Nanobody design against Rof from Hydrogenovibrio

The site on Rof, a transcriptional antiterminator from Hydrogenovibrio, poses a problem of mixed chemistry. A helix sets isoleucine and methionine among charged side chains, and a nearby strand carries both acidic and basic groups. A binder has to cover nonpolar surface without stranding those charges away from water or a partner.

Target sequence: MSISCHLYDQFEIAIMKHQQVKLSFHANKPDFVGHLKDLRTREGKEFVITESGDEICLDDVTDITVV

Starting nanobody (VHH): QVQLQESGGGLVQAGSSLRLACAATGSIFEIHSGGWYRQAPGKQRGMVAIITSSGRLYYADSVKGRFTISRDNAKNTVYLQMNSLKPEDTATYYCHALVATEEDGDYRYSLYWGQGTQVTVSS

The predicted pose of the binder on its target:
Amino acid sequence: MSISCHLYDQFEIAIMKHQQVKLSFHANKPDFVGHLKDLRTREGKEFVITESGDEICLDDVTDITVV
Amino acid sequence: QVQLQESGGGLVQAGSSLRLACAATGSIFEIHSGGWYRQAPGKQRGMVAIITSSGRLYYADSVKGRFTISRDNAKNTVYLQMNSLKPEDTATYYCHALVATEEDGDYRYSLYWGQGTQVTVSS
Repeated sequence: MSISCHLYDQFEIAIMKHQQVKLSFHANKPDFVGHLKDLRTREGKEFVITESGDEICLDDVTDITVV
Repeated sequence: QVQLQESGGGLVQAGSSLRLACAATGSIFEIHSGGWYRQAPGKQRGMVAIITSSGRLYYADSVKGRFTISRDNAKNTVYLQMNSLKPEDTATYYCHALVATEEDGDYRYSLYWGQGTQVTVSS
């Protein structure tokens, strides 16, 4: 299931405002805490790029909150 | 290479209107989301308005009801209509946008800043 428009807007805002965020994931994956830099598409899927350069597939994210 | 260029700033009297424009140029596909920030001397840069890719609008409390952000994707331009200007609105205004570029058959949405345009509102 792809990410909702509201959740996607939160990624855009977090990048534009340089907010520290917590990302929650499906299936017992540990939370991510940090800053987000870019968004990308790759083979029809959407990714957020962290400030450290890691790619996170948005399909894996269940929630984003500012911390 | 992508560049953002602001225009429309100037010196005006309190109560006047100005419209700022931010044009994106270079090898771009579109402005994905747009924003305006401002910085007065001795203060930190603060958000004024954001328009997201879905068209959702966000404003700082100090400008709500007076300023309107909009986007024209056919012109790769983001606008800020500023009405009922006050001396407190005096600042350098910066365009701040997520711009889509093509990279190896994919799209990358990266954040850019413009050089800034001065708005001065006298009483």

None of these binders has been made or assayed; all structures and binding effects are predictions. Numbering is sequential along each chain and follows no antibody scheme. Each trial mutates the incumbent, the best binder so far.

Trial 1. Relative to the incumbent, S to Q at position 33, I to Q at 50 and R to Y at 108 make a far poorer predicted binder. Beforehand, binder I50 rests on target I13, M16 and K17, and binder R108 forms a salt bridge with target D38. The variant cannot be placed reliably. A polar amide may suit that nonpolar patch badly, but no mutation is isolated. The starting design stays.

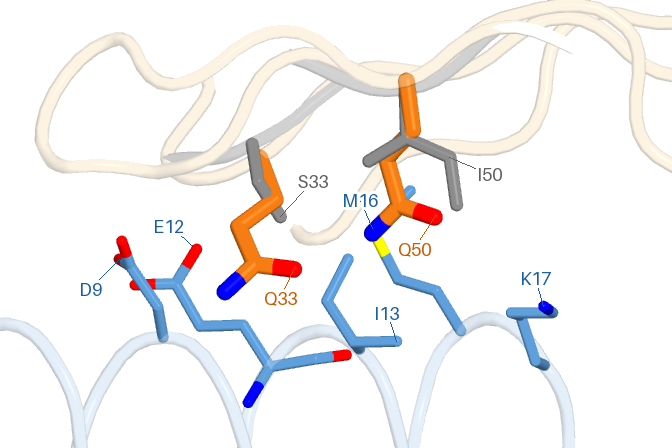
Mutations I50Q and S33Q overlaid on the earlier pose near target E12, I13 and M16, with old side chains gray, new ones orange and target residues blue. These views use one predicted model apiece and draw its polar contacts as dashes; the discussion ignores those that don't recur across predictions.

Trial 2. Introduced into the binder, Y to I at position 109 improves the predicted affinity. This CDR3 residue keeps its backbone hydrogen bond with target L39 and its packing against target L39 and R40, but leaves target T41. Binder Y107 replaces binder D106 in packing there, at the cost of a hydrogen bond, and binder S110 gains one to target D38. Isoleucine favors extended backbones, which plausibly suits this strand pairing. The mutation carries forward.

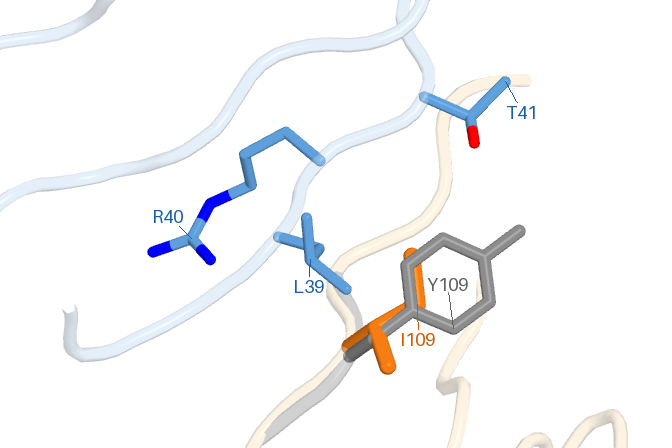
Mutation Y109I beside target L39, R40 and T41.

Trial 3. Here is the call for L to I at position 98, Y to G at 107 and S to G at 110: predicted binding is sharply down. The original residues contact target E12 and M16, T41, and D38, respectively. No dependable pose emerges for the variant. The glycines remove side chains and may loosen CDR3, though the reshaped side chain at 98 could also matter. The incumbent holds.

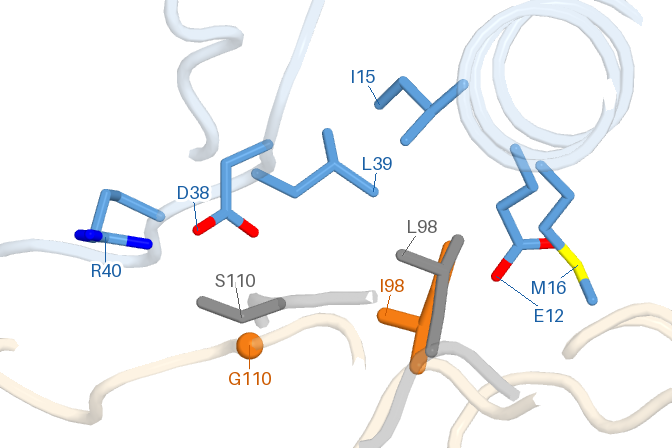
Mutations L98I and S110G with target E12, M16 and D38.

Trial 4. In summary, for I to L at position 50, T to R at 52, L to K at 98 and S to K at 110, modelled binding heads steeply downward. In the incumbent, T52 hydrogen-bonds to target D9 and L98 lies against target E12 and M16. The new contacts are uncertain. Long cationic side chains may fit poorly here despite the nearby acids. Nothing is kept.

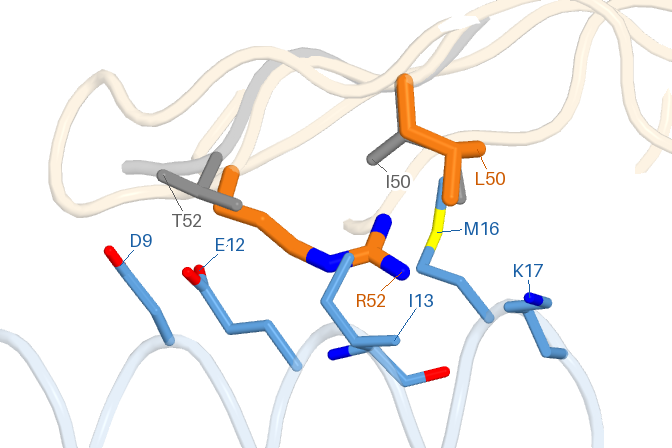
Mutations T52R and I50L overlaid on the earlier pose near target D9, I13 and M16.

Trial 5. With G to A at position 34, G to S at 35, I to V at 50 and S to G at 53, the complex is predicted to form less readily. Positions 34 and 35 still only graze target M16. Valine gives up isoleucine's packing on the helix, and glycine 53 loses the side-chain hydrogen bond to target E12 while retaining the backbone one. New contacts from binder H32 and M47 apparently fail to compensate, and the set is dropped.

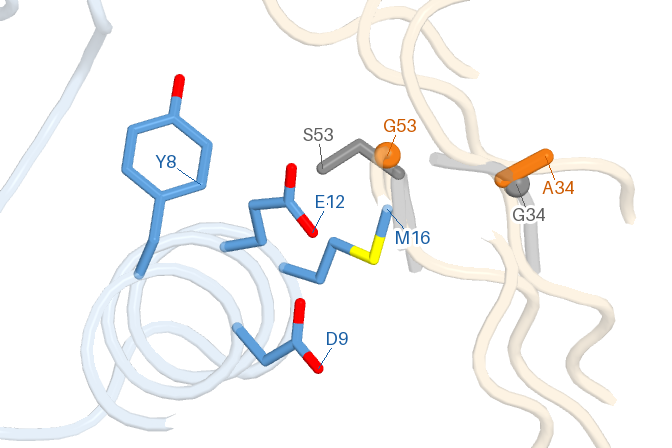
Mutations S53G and G34A with target Y8, D9, E12 and M16.

Trial 6. Swap S to G at position 33, I to V at 50, R to G at 56 and L to F at 98, and the binder ends up much weaker in prediction. Phenylalanine reaches further, to target I15 and L39, and the backbone at 33 bonds to target E12. However, position 56 loses its salt bridge to target D9 and hydrogen bond to target H6, while valine covers only target M16. Those losses may outweigh the gains. The incumbent stands.

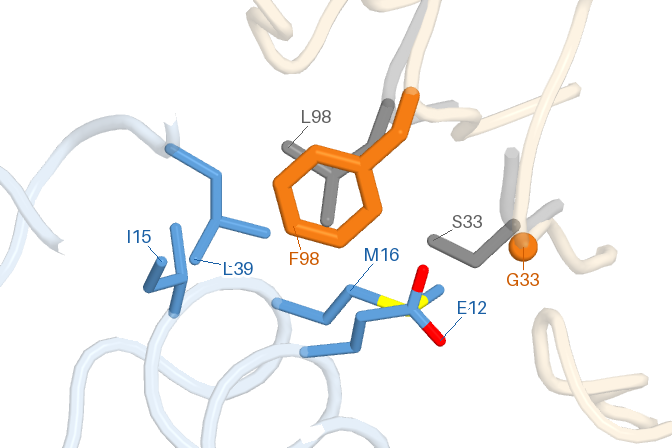
Mutations L98F and S33G with target E12, I15, M16 and L39.

Trial 7. Relative to the incumbent, I to V at position 50, R to Y at 56, A to Y at 97 and R to Y at 108 make a poorer predicted binder. Valine no longer reaches target K17, and tyrosine 56 leans on target D9 without arginine's charge pairing. Either could contribute. Tyrosine 97 finds no lasting partner, while tyrosine 108 lies against target R40. None is adopted.

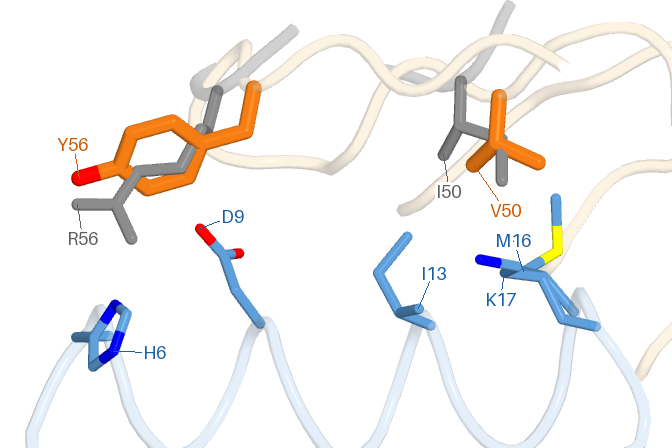
Mutations I50V and R56Y with target H6, D9, I13, M16 and K17.

Trial 8. Introduced together, H to N at position 32, Y to T at 58 and D to E at 106 improve the computed affinity. Aspartate 106 touches target R42 and bonds to the backbone of target E43; glutamate, a methylene longer, forms salt bridges with target R40 and R42. Position 32 remains peripheral, and binder positions 50 and 58 ease away from target I13. The salt bridges are a plausible cause, though not isolated. All three mutations carry forward.

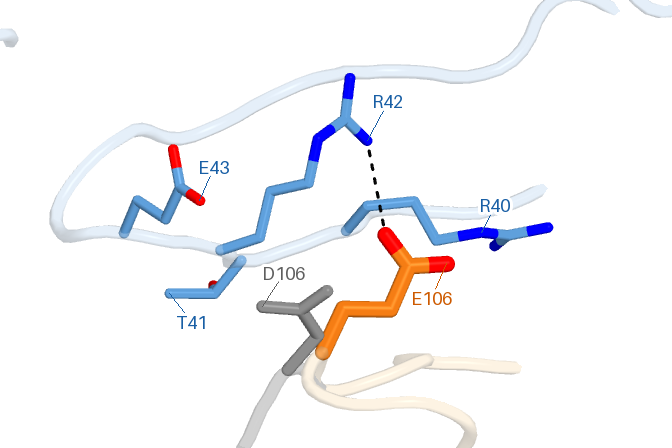
Mutation D106E beside target R40, T41, R42 and E43.

Trial 9. The call for G to A at position 34, I to D at 50, T to P at 52 and L to F at 111 is that predicted binding falls greatly. The variant has no trustworthy placement. Aspartate puts a charge where isoleucine covers target M16 and K17, and proline lacks the hydroxyl that threonine offers target D9, so both are reasonable suspects. The incumbent is unchanged.

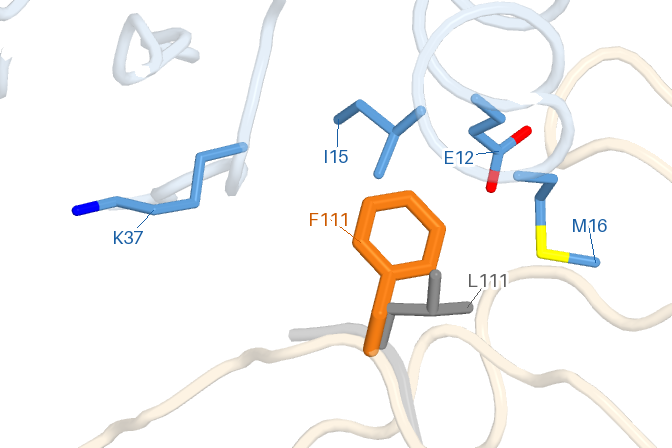
Mutation L111F overlaid on the earlier pose near target I15, M16 and K37.

Trial 10. In summary, for S to H at position 110, predicted binding shows no clear movement. Serine only brushes target D38 in this incumbent, whereas histidine packs against it and forms a hydrogen bond. The cost of displacing water from these polar groups may cancel the benefit. Serine stays.

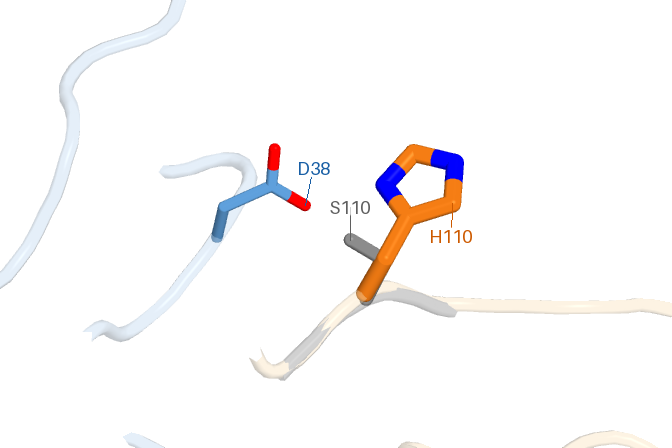
Mutation S110H beside target D38.

Trial 11. With T to E at position 58, the complex is expected to form about as readily. Threonine in CDR2 skims target I13; glutamate rests against it and adds a salt bridge to target K17. Pairing flexible charged side chains often yields little net energy, which may apply here. Threonine is retained.

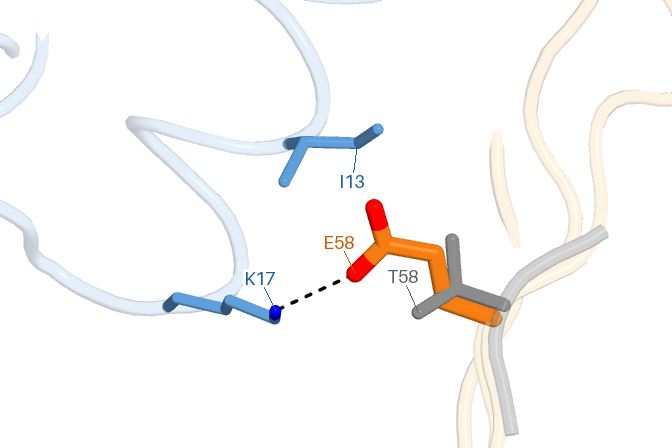
Mutation T58E beside target I13 and K17.

Trial 12. Swap N to R at position 32, G to T at 35, Y to F at 107 and I to N at 109, and the modelled binder ends up far weaker. The backbone hydrogen bonds from 107 and 109 to target T41 and L39 disappear, as does the salt bridge from binder E106 to target R40. Binder T35 meets target M16, but binder L98 leaves it. Disrupted strand pairing likely contributes, whichever mutation causes it. The set is discarded.

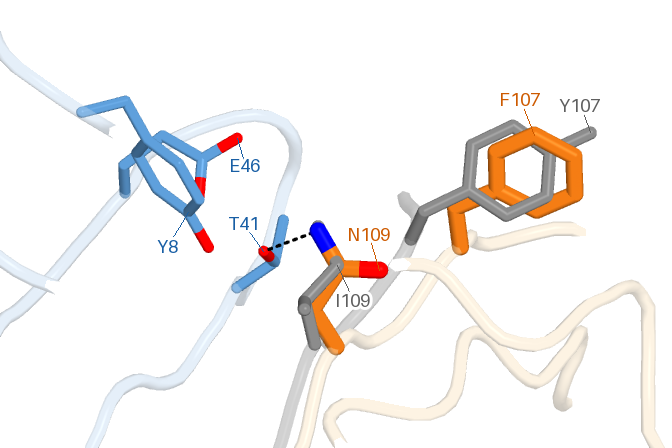
Mutations I109N and Y107F near target Y8, T41 and E46, with the old binder overlaid on the new pose.

Trial 13. Relative to the incumbent, I to V at position 109 makes a poorer predicted binder. Valine preserves the backbone bond and packing with target L39 but misses target R40; elsewhere, binder R56 slips off target D9. Since isoleucine also beats the larger tyrosine, this position seems to favor an intermediate size, and branching alone appears insufficient. Isoleucine stays.

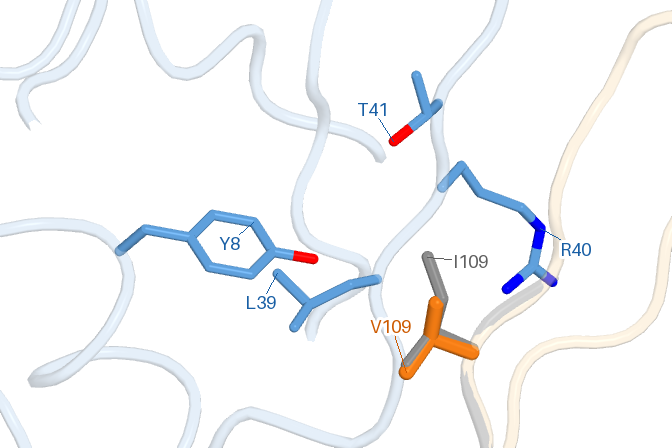
Mutation I109V with target Y8, L39, R40 and T41.

Trial 14. Introduced into the binder, G to T at position 35, R to W at 56, H to F at 96 and Y to S at 107 compromise the predicted affinity. Serine keeps the backbone bond with target T41 but loses tyrosine's packing. The new rings at 56 and 96 scarcely reach target D9 and M16, which their predecessors lie against, and binder I50 shifts from target M16 to I13. Looser packing may explain the decline. The incumbent remains.

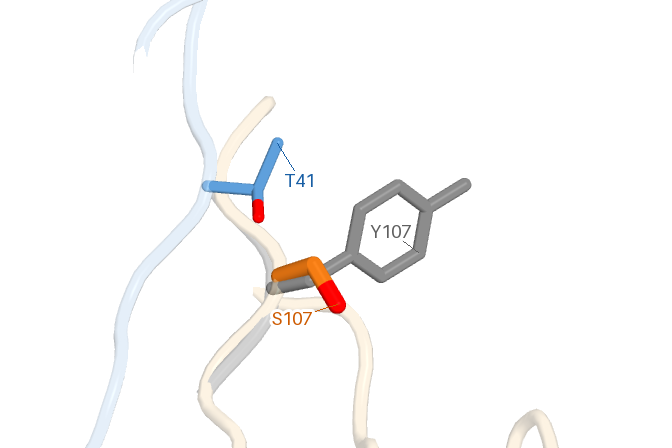
Mutation Y107S beside target T41.

Trial 15. Here is the call for R to Y at position 108: computed binding is essentially flat. Both side chains lie against target R40. Tyrosine removes the close approach of like charges, but binder I109 loses its own contact with that arginine, so the effects may offset each other. Arginine stays.

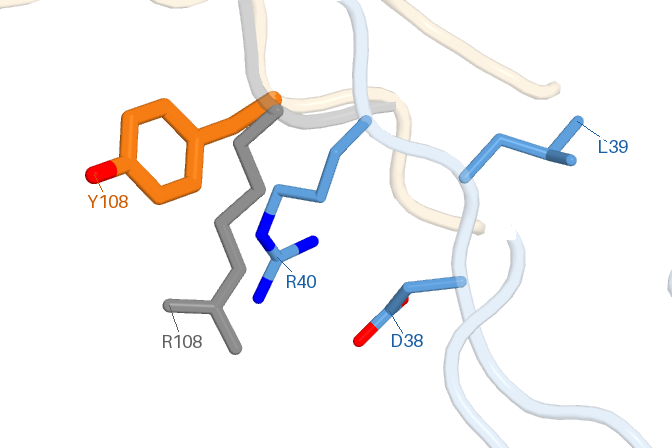
Mutation R108Y beside target D38, L39 and R40.

Trial 16. In summary, for S to N at position 54, predicted binding stays about level. Asparagine in CDR2 preserves serine's hydrogen bond to target D9, adds one to the backbone of target C5, and nestles against both residues. The contacts do not explain why no gain follows. The mutation is not kept.

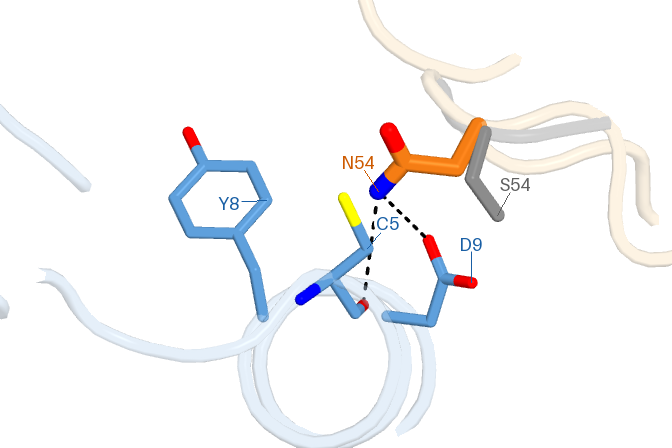
Mutation S54N beside target C5, Y8 and D9.

Trial 17. With E to G at position 30, S to A at 33, S to H at 110 and L to P at 111, the complex is predicted to form more readily. Glancing contacts become firmer: alanine meets target E12, histidine bonds to target D38, and proline sits against target I15. Position 30 has no steady contact either way. Binder N32 gains hydrogen bonds to target Y8 and E12, and binder H96 to the backbone of target M16. Histidine alone is neutral in trial 10, so the gain probably needs at least one companion. All four carry forward.

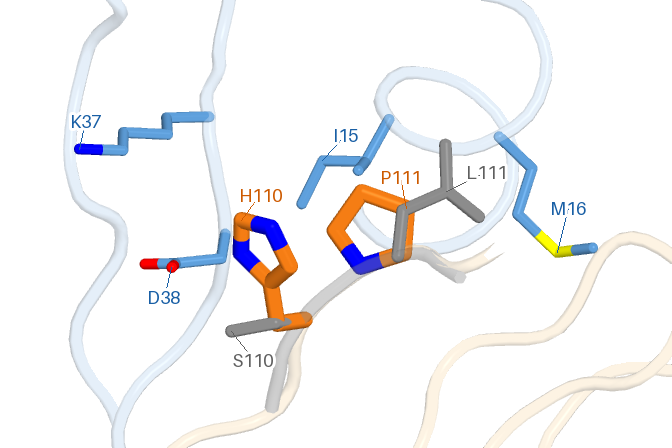
Mutations L111P and S110H with target I15, M16, K37 and D38.

Trial 18. Swap T to P at position 58, H to G at 96 and R to M at 108, and the binder ends up weaker in prediction. Proline gains packing against target I13, but glycine forfeits histidine's hydrogen bond and packing with target M16. Methionine still touches target R40 and relieves charge repulsion, yet loses the salt bridge to target D38. Either loss could matter, and the incumbent holds.

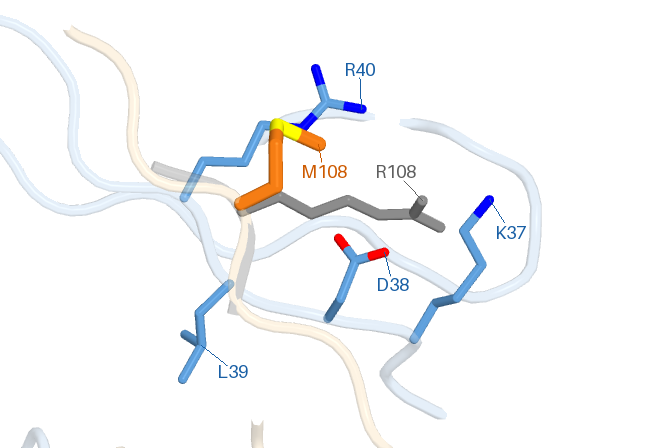
Mutation R108M beside target K37, D38, L39 and R40.

The best design overall comes from trial 17 and includes the mutations of trials 2 and 8. It is predicted to bind far better than the starting nanobody, with a confidently modelled interface.

Final sequence: QVQLQESGGGLVQAGSSLRLACAATGSIFGINAGGWYRQAPGKQRGMVAIITSSGRLTYADSVKGRFTISRDNAKNTVYLQMNSLKPEDTATYYCHALVATEEDGEYRIHPYWGQGTQVTVSS

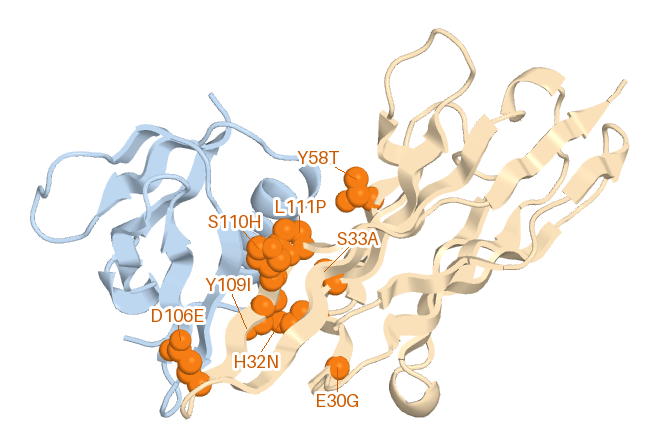
The whole final complex, with the target pale blue, the binder pale orange and side chains that differ from the start as orange spheres.

Along the target strand, the predictions favor backbone pairing from binder Y107 and I109 to target T41 and L39. Isoleucine at 109 is the best-supported choice, beating tyrosine and valine in single mutations. From combined changes, the favored design also has glutamate at 106 reaching target R40 and R42, histidine at 110 on target D38, and proline at 111 against target I15 on the helix.

On that helix, the predictions favor nonpolar cover for target M16 from binder I50 and L98, with binder Y37 and H96 hydrogen-bonding to its backbone. Compact polar side chains serve the acids: binder T52 and S54 for target D9, and binder N32 and S53 for target E12. Binder R56 lies across target D9 and I13.

The predictions argue against disturbing the strand pairing, cutting contact residues down to glycine, or placing charges over target M16. Every variant replacing binder I50, R56 or L98 fares worse, though always alongside other mutations. Binder positions 54, 58, 108 and 110 each tolerate a single substitution without a clear gain, so an extra modelled contact is not by itself a reason to expect tighter binding.